# Mutational analysis of a nanobody designed against Q9YBD5

The target is UniProt Q9YBD5, a regulatory chain of aspartate carbamoyltransferase.

Target sequence: MEGEGLLVRKIRSGVVIDHIPPGRAFTMLKALGLLPPRGYRWRIAVVINAESSKLGRKDILKIEGYKPRQRDLEVLGIIAPGATFNVIEDYKVVEKVKLKLPEESQGVLRCPNPTCITRKEREKAVSKMVLVSQDPPAYRCVYCGTTVMGDEIHDLISP

Its site combines helices, loops and a short stretch of strand, and the binder is a nanobody (VHH) of 119 residues.

Starting design: EVQLVESGGGVVQPGGSLRLSCAASGFIFSEYAMSWVRQAPGKGPEWVSSIYSSGGRTLYADSVKGRFTISRDNSKNTLYLQMNSLRPEDTALYYCAKDFYAWEKFDYSSQGTLVTVSS

Predicted structure:
Amino acid sequence: MEGEGLLVRKIRSGVVIDHIPPGRAFTMLKALGLLPPRGYRWRIAVVINAESSKLGRKDILKIEGYKPRQRDLEVLGIIAPGATFNVIEDYKVVEKVKLKLPEESQGVLRCPNPTCITRKEREKAVSKMVLVSQDPPAYRCVYCGTTVMGDEIHDLISP
Amino acid sequence: EVQLVESGGGVVQPGGSLRLSCAASGFIFSEYAMSWVRQAPGKGPEWVSSIYSSGGRTLYADSVKGRFTISRDNSKNTLYLQMNSLRPEDTALYYCAKDFYAWEKFDYSSQGTLVTVSS
Repeated sequence: MEGEGLLVRKIRSGVVIDHIPPGRAFTMLKALGLLPPRGYRWRIAVVINAESSKLGRKDILKIEGYKPRQRDLEVLGIIAPGATFNVIEDYKVVEKVKLKLPEESQGVLRCPNPTCITRKEREKAVSKMVLVSQDPPAYRCVYCGTTVMGDEIHDLISP
Repeated sequence: EVQLVESGGGVVQPGGSLRLSCAASGFIFSEYAMSWVRQAPGKGPEWVSSIYSSGGRTLYADSVKGRFTISRDNSKNTLYLQMNSLRPEDTALYYCAKDFYAWEKFDYSSQGTLVTVSS
């Protein structure tokens, strides 16, 4: 029944991310390591600028066969808080999670300040960025105090 | 394949100016922050400047602050470094790097552009 109105066919297993704010689907693929140049090992469908009763407009991302890591959920929450993360098994949603800005990020968001102690190879300090505002989103490095907000946070996601 | 091609270097007197360019291909340039890094003869790499993917914010090493200006043109996939008030200690091979972090792993993908400041 749900496949008859879908812009792309249902997937048997994997992940569907719905209610993505328009324009962020490729940023998600980049952050997950699923964008060229390292090619596609995954069958991926990207719907750009679909109609949404919730947002007016949205992007949708379907990744067949993908099993996300804990880091991936954090990354996706940073890029599109409020989006709906669906785990699909046997063509059915078996888990649904609303993505959220994490209160802190350890190792995922790297401090952009090159003089920060976390950027020195000899120091073994892992980056730690803490959420200081929800709207607009903003994170602050606990070591040097550098603060980054809005879409610029997406540039801090470590590969 | 990611390619970064630097140009605009040359020989210049102290107090002079140069504008470096970096032509990027093989990736979605507008999705990435970019950096300039330099390596003086006999020394390790030194971070010079970085710019966010939007072009909205910039970062500078203390040694170049007020003299160098980083910029980008996302429609041309090009990164720039305007270097003013050049000093002999600015003499180095200059490289561009993808994102804030990739300069830490200098690779062999580009030749850089040589800047020589000498009286």

Numbering is sequential along each chain. The target offers nonpolar surface at residues such as L35, P112, P114 and L156, positive charge at K30, R110 and R119, and negative charge at helical E152 and D155. The nanobody meets these mainly through its binding loops, CDR1, CDR2 and CDR3.

Binding outcomes are judged from predicted structures, so both are computed rather than measured. Each trial modifies the working design, the best so far, and is compared with it.

## 1. Y52K and F100Y

The variant with Y52K in CDR2 and F100Y in CDR3 is predicted to bind far less strongly than the starting design. Binder Y52 originally rests against target V148, E152 and D155, while F100 lies against target P112, D155 and L156.

The variant cannot be placed reliably, so its contacts are unknown. Lysine may be a poor substitute for a flat ring despite the acidic surroundings, and an added hydroxyl may be costly to bury, but the effects cannot be separated. Neither mutation is kept.

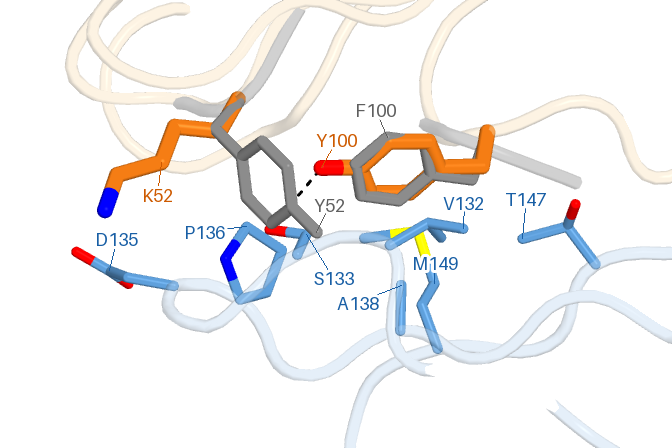
Y52K and F100Y, with the old binder laid onto the new pose near target V132, D135, T147 and M149 (old side chains gray, new orange, target residues blue). Here and below, any dashes link polar atoms that lie close in one sampled model; the discussion ignores those that don't recur across predictions.

## 2. A102V

A102V, in CDR3, probably makes no real difference to predicted affinity. The alanine has no stable target contact, and valine only grazes target R119, suggesting that extra bulk finds little to engage. Elsewhere, gains such as a salt bridge from binder D99 to target R110 accompany losses such as binder F100's contact with target P112. The mutation is dropped.

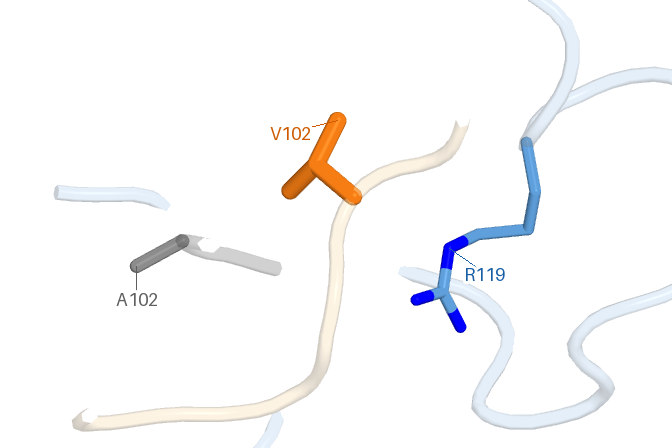
A102V beside target R119, with the old binder laid onto the new pose.

## 3. Y32D, A33N and Y101W

Following Y32D and A33N in CDR1 and Y101W in CDR3, predicted binding is greatly reduced. In the working design, Y32 contacts target K30 and A33 contacts target D155. Binder Y101 sits against target R110, R119 and L156 and hydrogen-bonds to the R110 backbone.

No dependable arrangement emerges for the variant. Losing a ring at 32, crowding at 33 or losing the hydroxyl at 101 could each contribute. All three mutations are discarded.

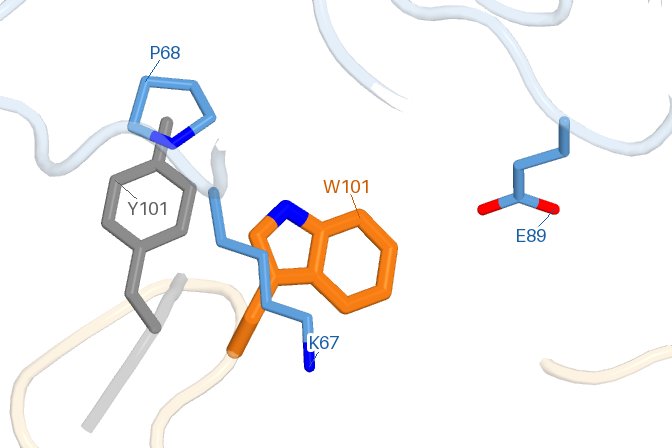
Y101W with target K67, P68 and E89, the old binder laid onto the new pose.

## 4. I28L and A102S

The variant with I28L in CDR1 and A102S in CDR3 is expected to bind about as strongly as the working design. Binder residue 28 shifts from target L35 to F26, apparently trading one hydrophobic contact for another. Binder S102, like the alanine, finds no lasting partner, although neighbouring W103 now meets target P114. The starting design stays.

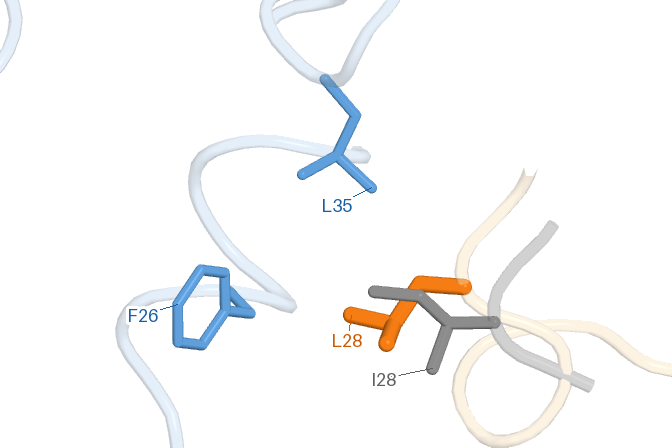
I28L with target F26 and L35.

## 5. E31D and A102S

E31D in CDR1, together with A102S, gives a large predicted loss of affinity. Binder E31 hydrogen-bonds to target T27 and, through its backbone, to K30, whereas the variant has no well-defined placement.

Aspartate keeps the charge but is one methylene shorter and may fail to reach T27. Because A102S is tolerated in trial 4, E31D is the likelier cause, though it is not tested alone. Neither is retained.

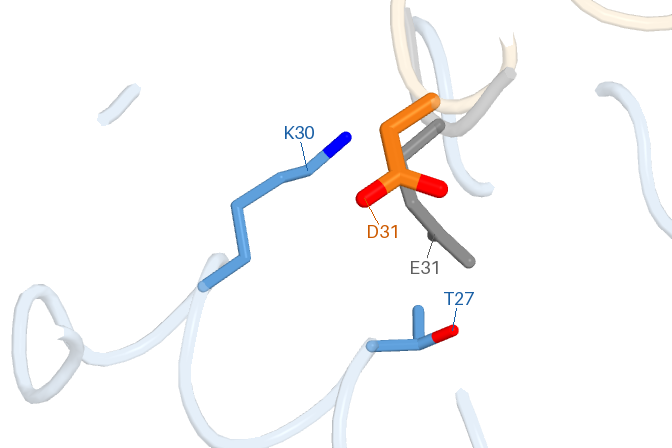
E31D with target T27 and K30.

## 6. I28Y, A102S, D107S and Y108R

Following I28Y in CDR1 and A102S, D107S and Y108R in CDR3, modelled binding is enhanced. Where isoleucine reaches only target L35, tyrosine spreads across F26, L35 and P36, and binder E31 also gains contact with F26.

A broad ring plausibly suits this nonpolar patch between helix and loop. The three CDR3 positions make no stable target contact before or after, but may act indirectly. All four mutations enter the working design.

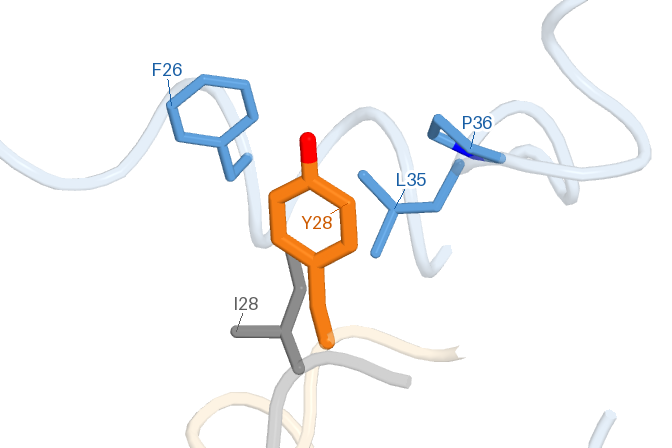
I28Y with target F26, L35 and P36.

## 7. Y101V

In the prediction, the Y101V variant probably binds less strongly than the working design. Valine merely brushes target R119, giving up tyrosine's packing against R110 and L156 and its hydrogen bond to the R110 backbone. The short, branched side chain seems unable to span this surface, and a new salt bridge from binder D99 to target R110 apparently does not compensate. Y101 stays.

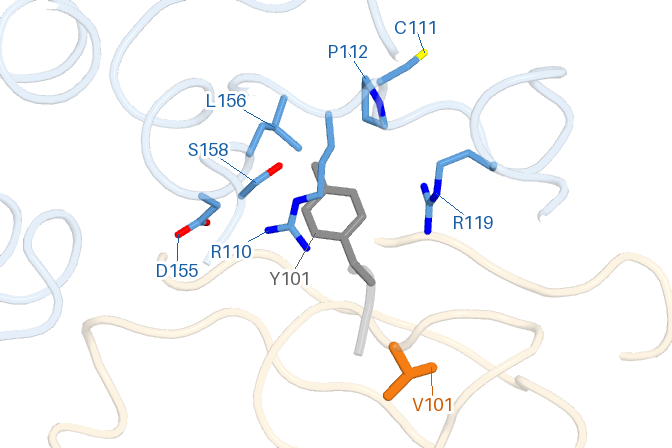
Y101V among target residues including R110, R119 and L156.

## 8. Y28W and Y32H

The CDR1 pair Y28W and Y32H brings a predicted loss of affinity. Binder W28 keeps target F26 and L35 but not P36, while H32 rests on target K30 as the tyrosine does.

Farther away, binder F100 loses target D155, Y101 loses its hydrogen bond to the target R110 backbone, and E104 approaches the like-charged target E121. The loss may therefore reflect a wider shift of the interface, attributable to neither mutation alone. Both are set aside.

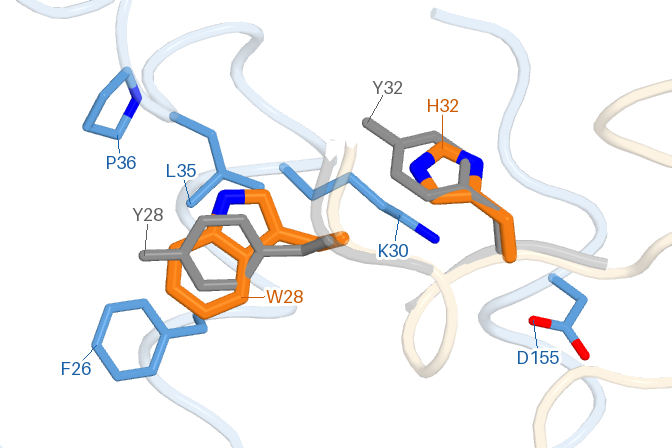
Y28W and Y32H with target F26, K30, L35, P36 and D155.

## 9. Y28W, D99F and Y101D

Following Y28W and the CDR3 mutations D99F and Y101D, computed binding is essentially unaltered. Binder W28 covers target F26, L35 and P36 and adds a hydrogen bond to the P36 backbone. Unlike the aspartate it replaces, binder F99 engages target P112 and P114, and its backbone hydrogen-bonds to R119.

Binder D101, however, retains none of the tyrosine's contacts. The gains at 28 and 99 may offset that loss. The working design is unchanged.

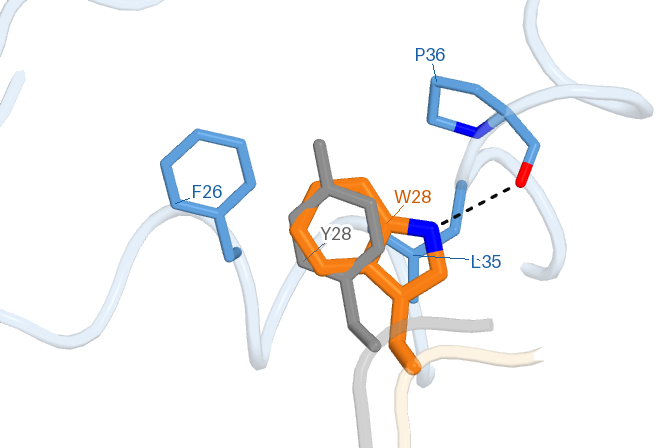
Y28W with target F26, L35 and P36.

## 10. Y28W, F106L and S107D

The variant combining Y28W with F106L and S107D in CDR3 is predicted to bind slightly more strongly. Tryptophan meets the same target residues as tyrosine, F26, L35 and P36, perhaps covering them more fully with its larger ring system. Binder positions 106 and 107 have no persistent target contact in either design, so the source of the small gain is uncertain. All three are carried forward, restoring the original D107.

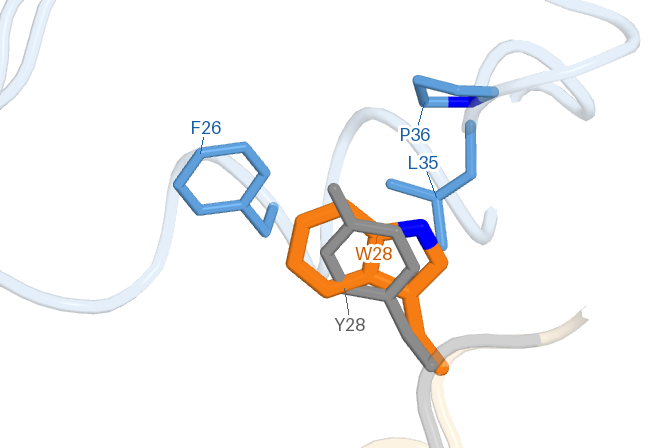
Y28W beside target F26, L35 and P36.

## 11. K98A and L106H

K98A and L106H, near opposite ends of CDR3, are expected to lower affinity. Neither position engages the target before or after. Nevertheless, binder E104 loses its salt bridge to target R110, which pairs with binder D99 instead, and binder E31 and F100 lose packing against target T27 and D155, respectively. A change at the base of the loop may alter how it is presented. The pair is rejected.

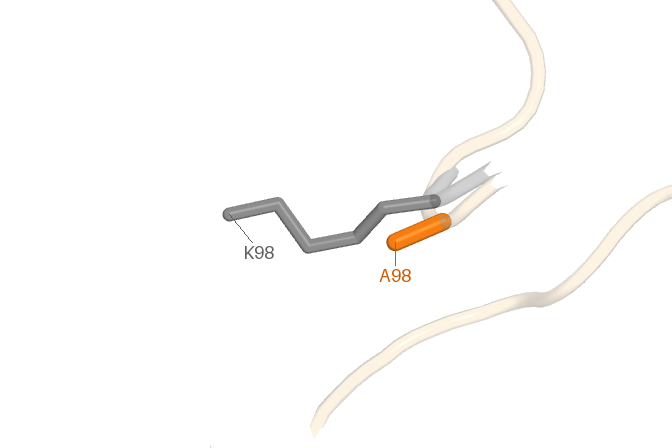
K98A, with no target residue close enough to be drawn.

## 12. L106H

Following L106H alone, predicted binding is about the same. Neither leucine nor histidine holds a target contact. This points to K98A, alone or combined with H106, as the source of the loss in trial 11, and suggests that binder K98 supports the loop. The working design keeps L106.

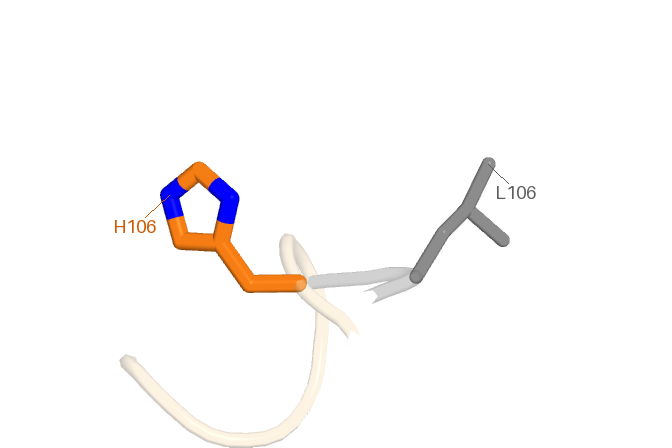
L106H, with no target residue near enough to be shown.

## 13. G55S, L59M, K105R, L106H and R108L

The variant with G55S in CDR2, L59M just beyond it, and K105R, L106H and R108L in CDR3 is predicted to bind more strongly. Binder S55 touches and hydrogen-bonds to target E152, where glycine makes no stable contact, although binder R57 loses its packing there. Binder M59 settles against target P112, which leucine scarcely reaches.

Binder R105 only skims target P159, and positions 106 and 108 remain unengaged. A hydroxyl beside a carboxylate and a flexible nonpolar chain against proline are plausible contributors, but neither is isolated. All five mutations are adopted.

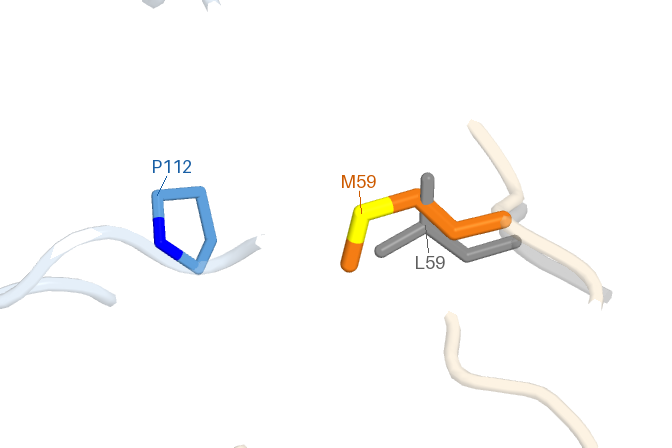
L59M with target P112.

## 14. S54N, R105K and L108W

S54N in CDR2, with R105K and L108W in CDR3, probably leaves predicted affinity unchanged. The faint contacts of binder S54 with target D151, E152 and D155 disappear, as does that of binder R105 with target P159, and W108 gains none. These marginal contacts appear to matter little. Binder Y101 also loses a hydrogen bond to the target L156 backbone without evident cost. None of the mutations is kept.

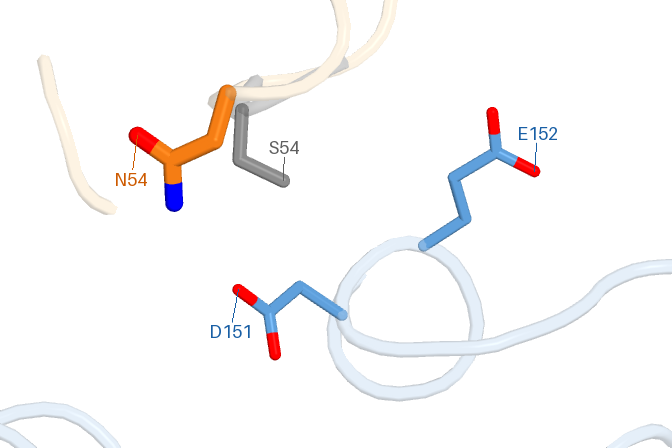
S54N with target D151 and E152.

## 15. Y101I

Following Y101I, modelled binding is reduced. Tyrosine lies against target R110, R119 and L156 and hydrogen-bonds to the backbones of R110 and L156, whereas isoleucine retains only the R119 contact. Binder F100 also loses target P112, and binder D99 replaces E104 in the salt bridge to target R110. As with valine, hydrophobicity alone seems not to replace a long aromatic side chain with a polar tip. Y101 is retained.

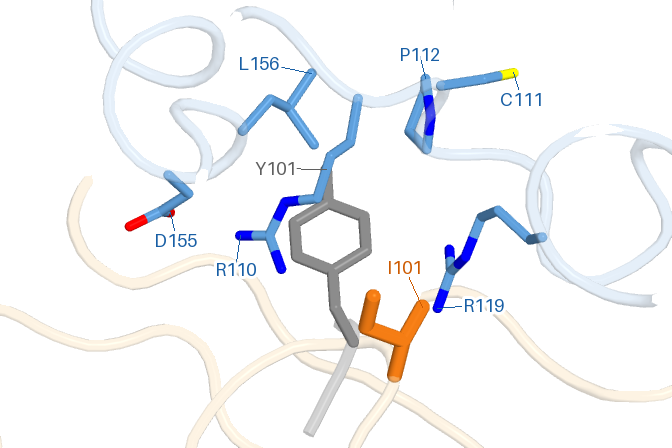
Y101I among target residues including R110, P112, R119 and L156.

## The final design

The best design overall comes from trial 13 and is predicted to bind far more strongly than the start, with a confidently modelled interface. It differs from the start by I28W, G55S, L59M, A102S, K105R, F106H and Y108L.

Final sequence: EVQLVESGGGVVQPGGSLRLSCAASGFWFSEYAMSWVRQAPGKGPEWVSSIYSSSGRTMYADSVKGRFTISRDNSKNTLYLQMNSLRPEDTALYYCAKDFYSWERHDLSSQGTLVTVSS

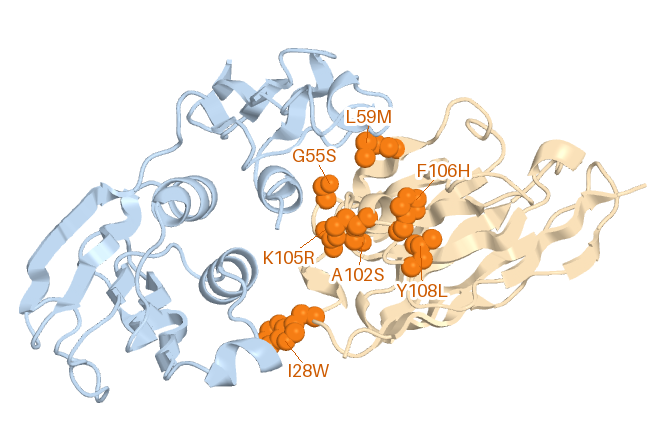
The final complex, with the target pale blue, the binder pale orange and side chains that differ from the start as orange spheres.

## What the target wants from a binder

In CDR1, the predictions favor a large aromatic residue at 28 over target F26 and L35, although that change always comes with others. They also favor keeping binder E31 within reach of target T27, Y32 against K30 and the small A33 against D155.

Around CDR2, the favored design meets the target's acidic helix with a ring at Y52, hydroxyls at S53 and S55, and a positive charge at R57. Nonpolar binder residues cover the target's proline-rich loop, W47 on P114 and M59 and F100 on P112.

In CDR3, the predictions favor tyrosine at 101 for both packing and hydrogen bonding, acidic E104 opposite target R110 and R119, and K98 at the base of the loop. Positions 102, 105, 106 and 108 appear more permissive.

The predictions argue against branched aliphatic residues at 101, and removal of that tyrosine breaks even only alongside new aromatic contacts elsewhere. They also discourage altering several established contacts at once, or assuming that a conservative substitution is safe, since E31D and F100Y each belong to a variant with a large predicted loss.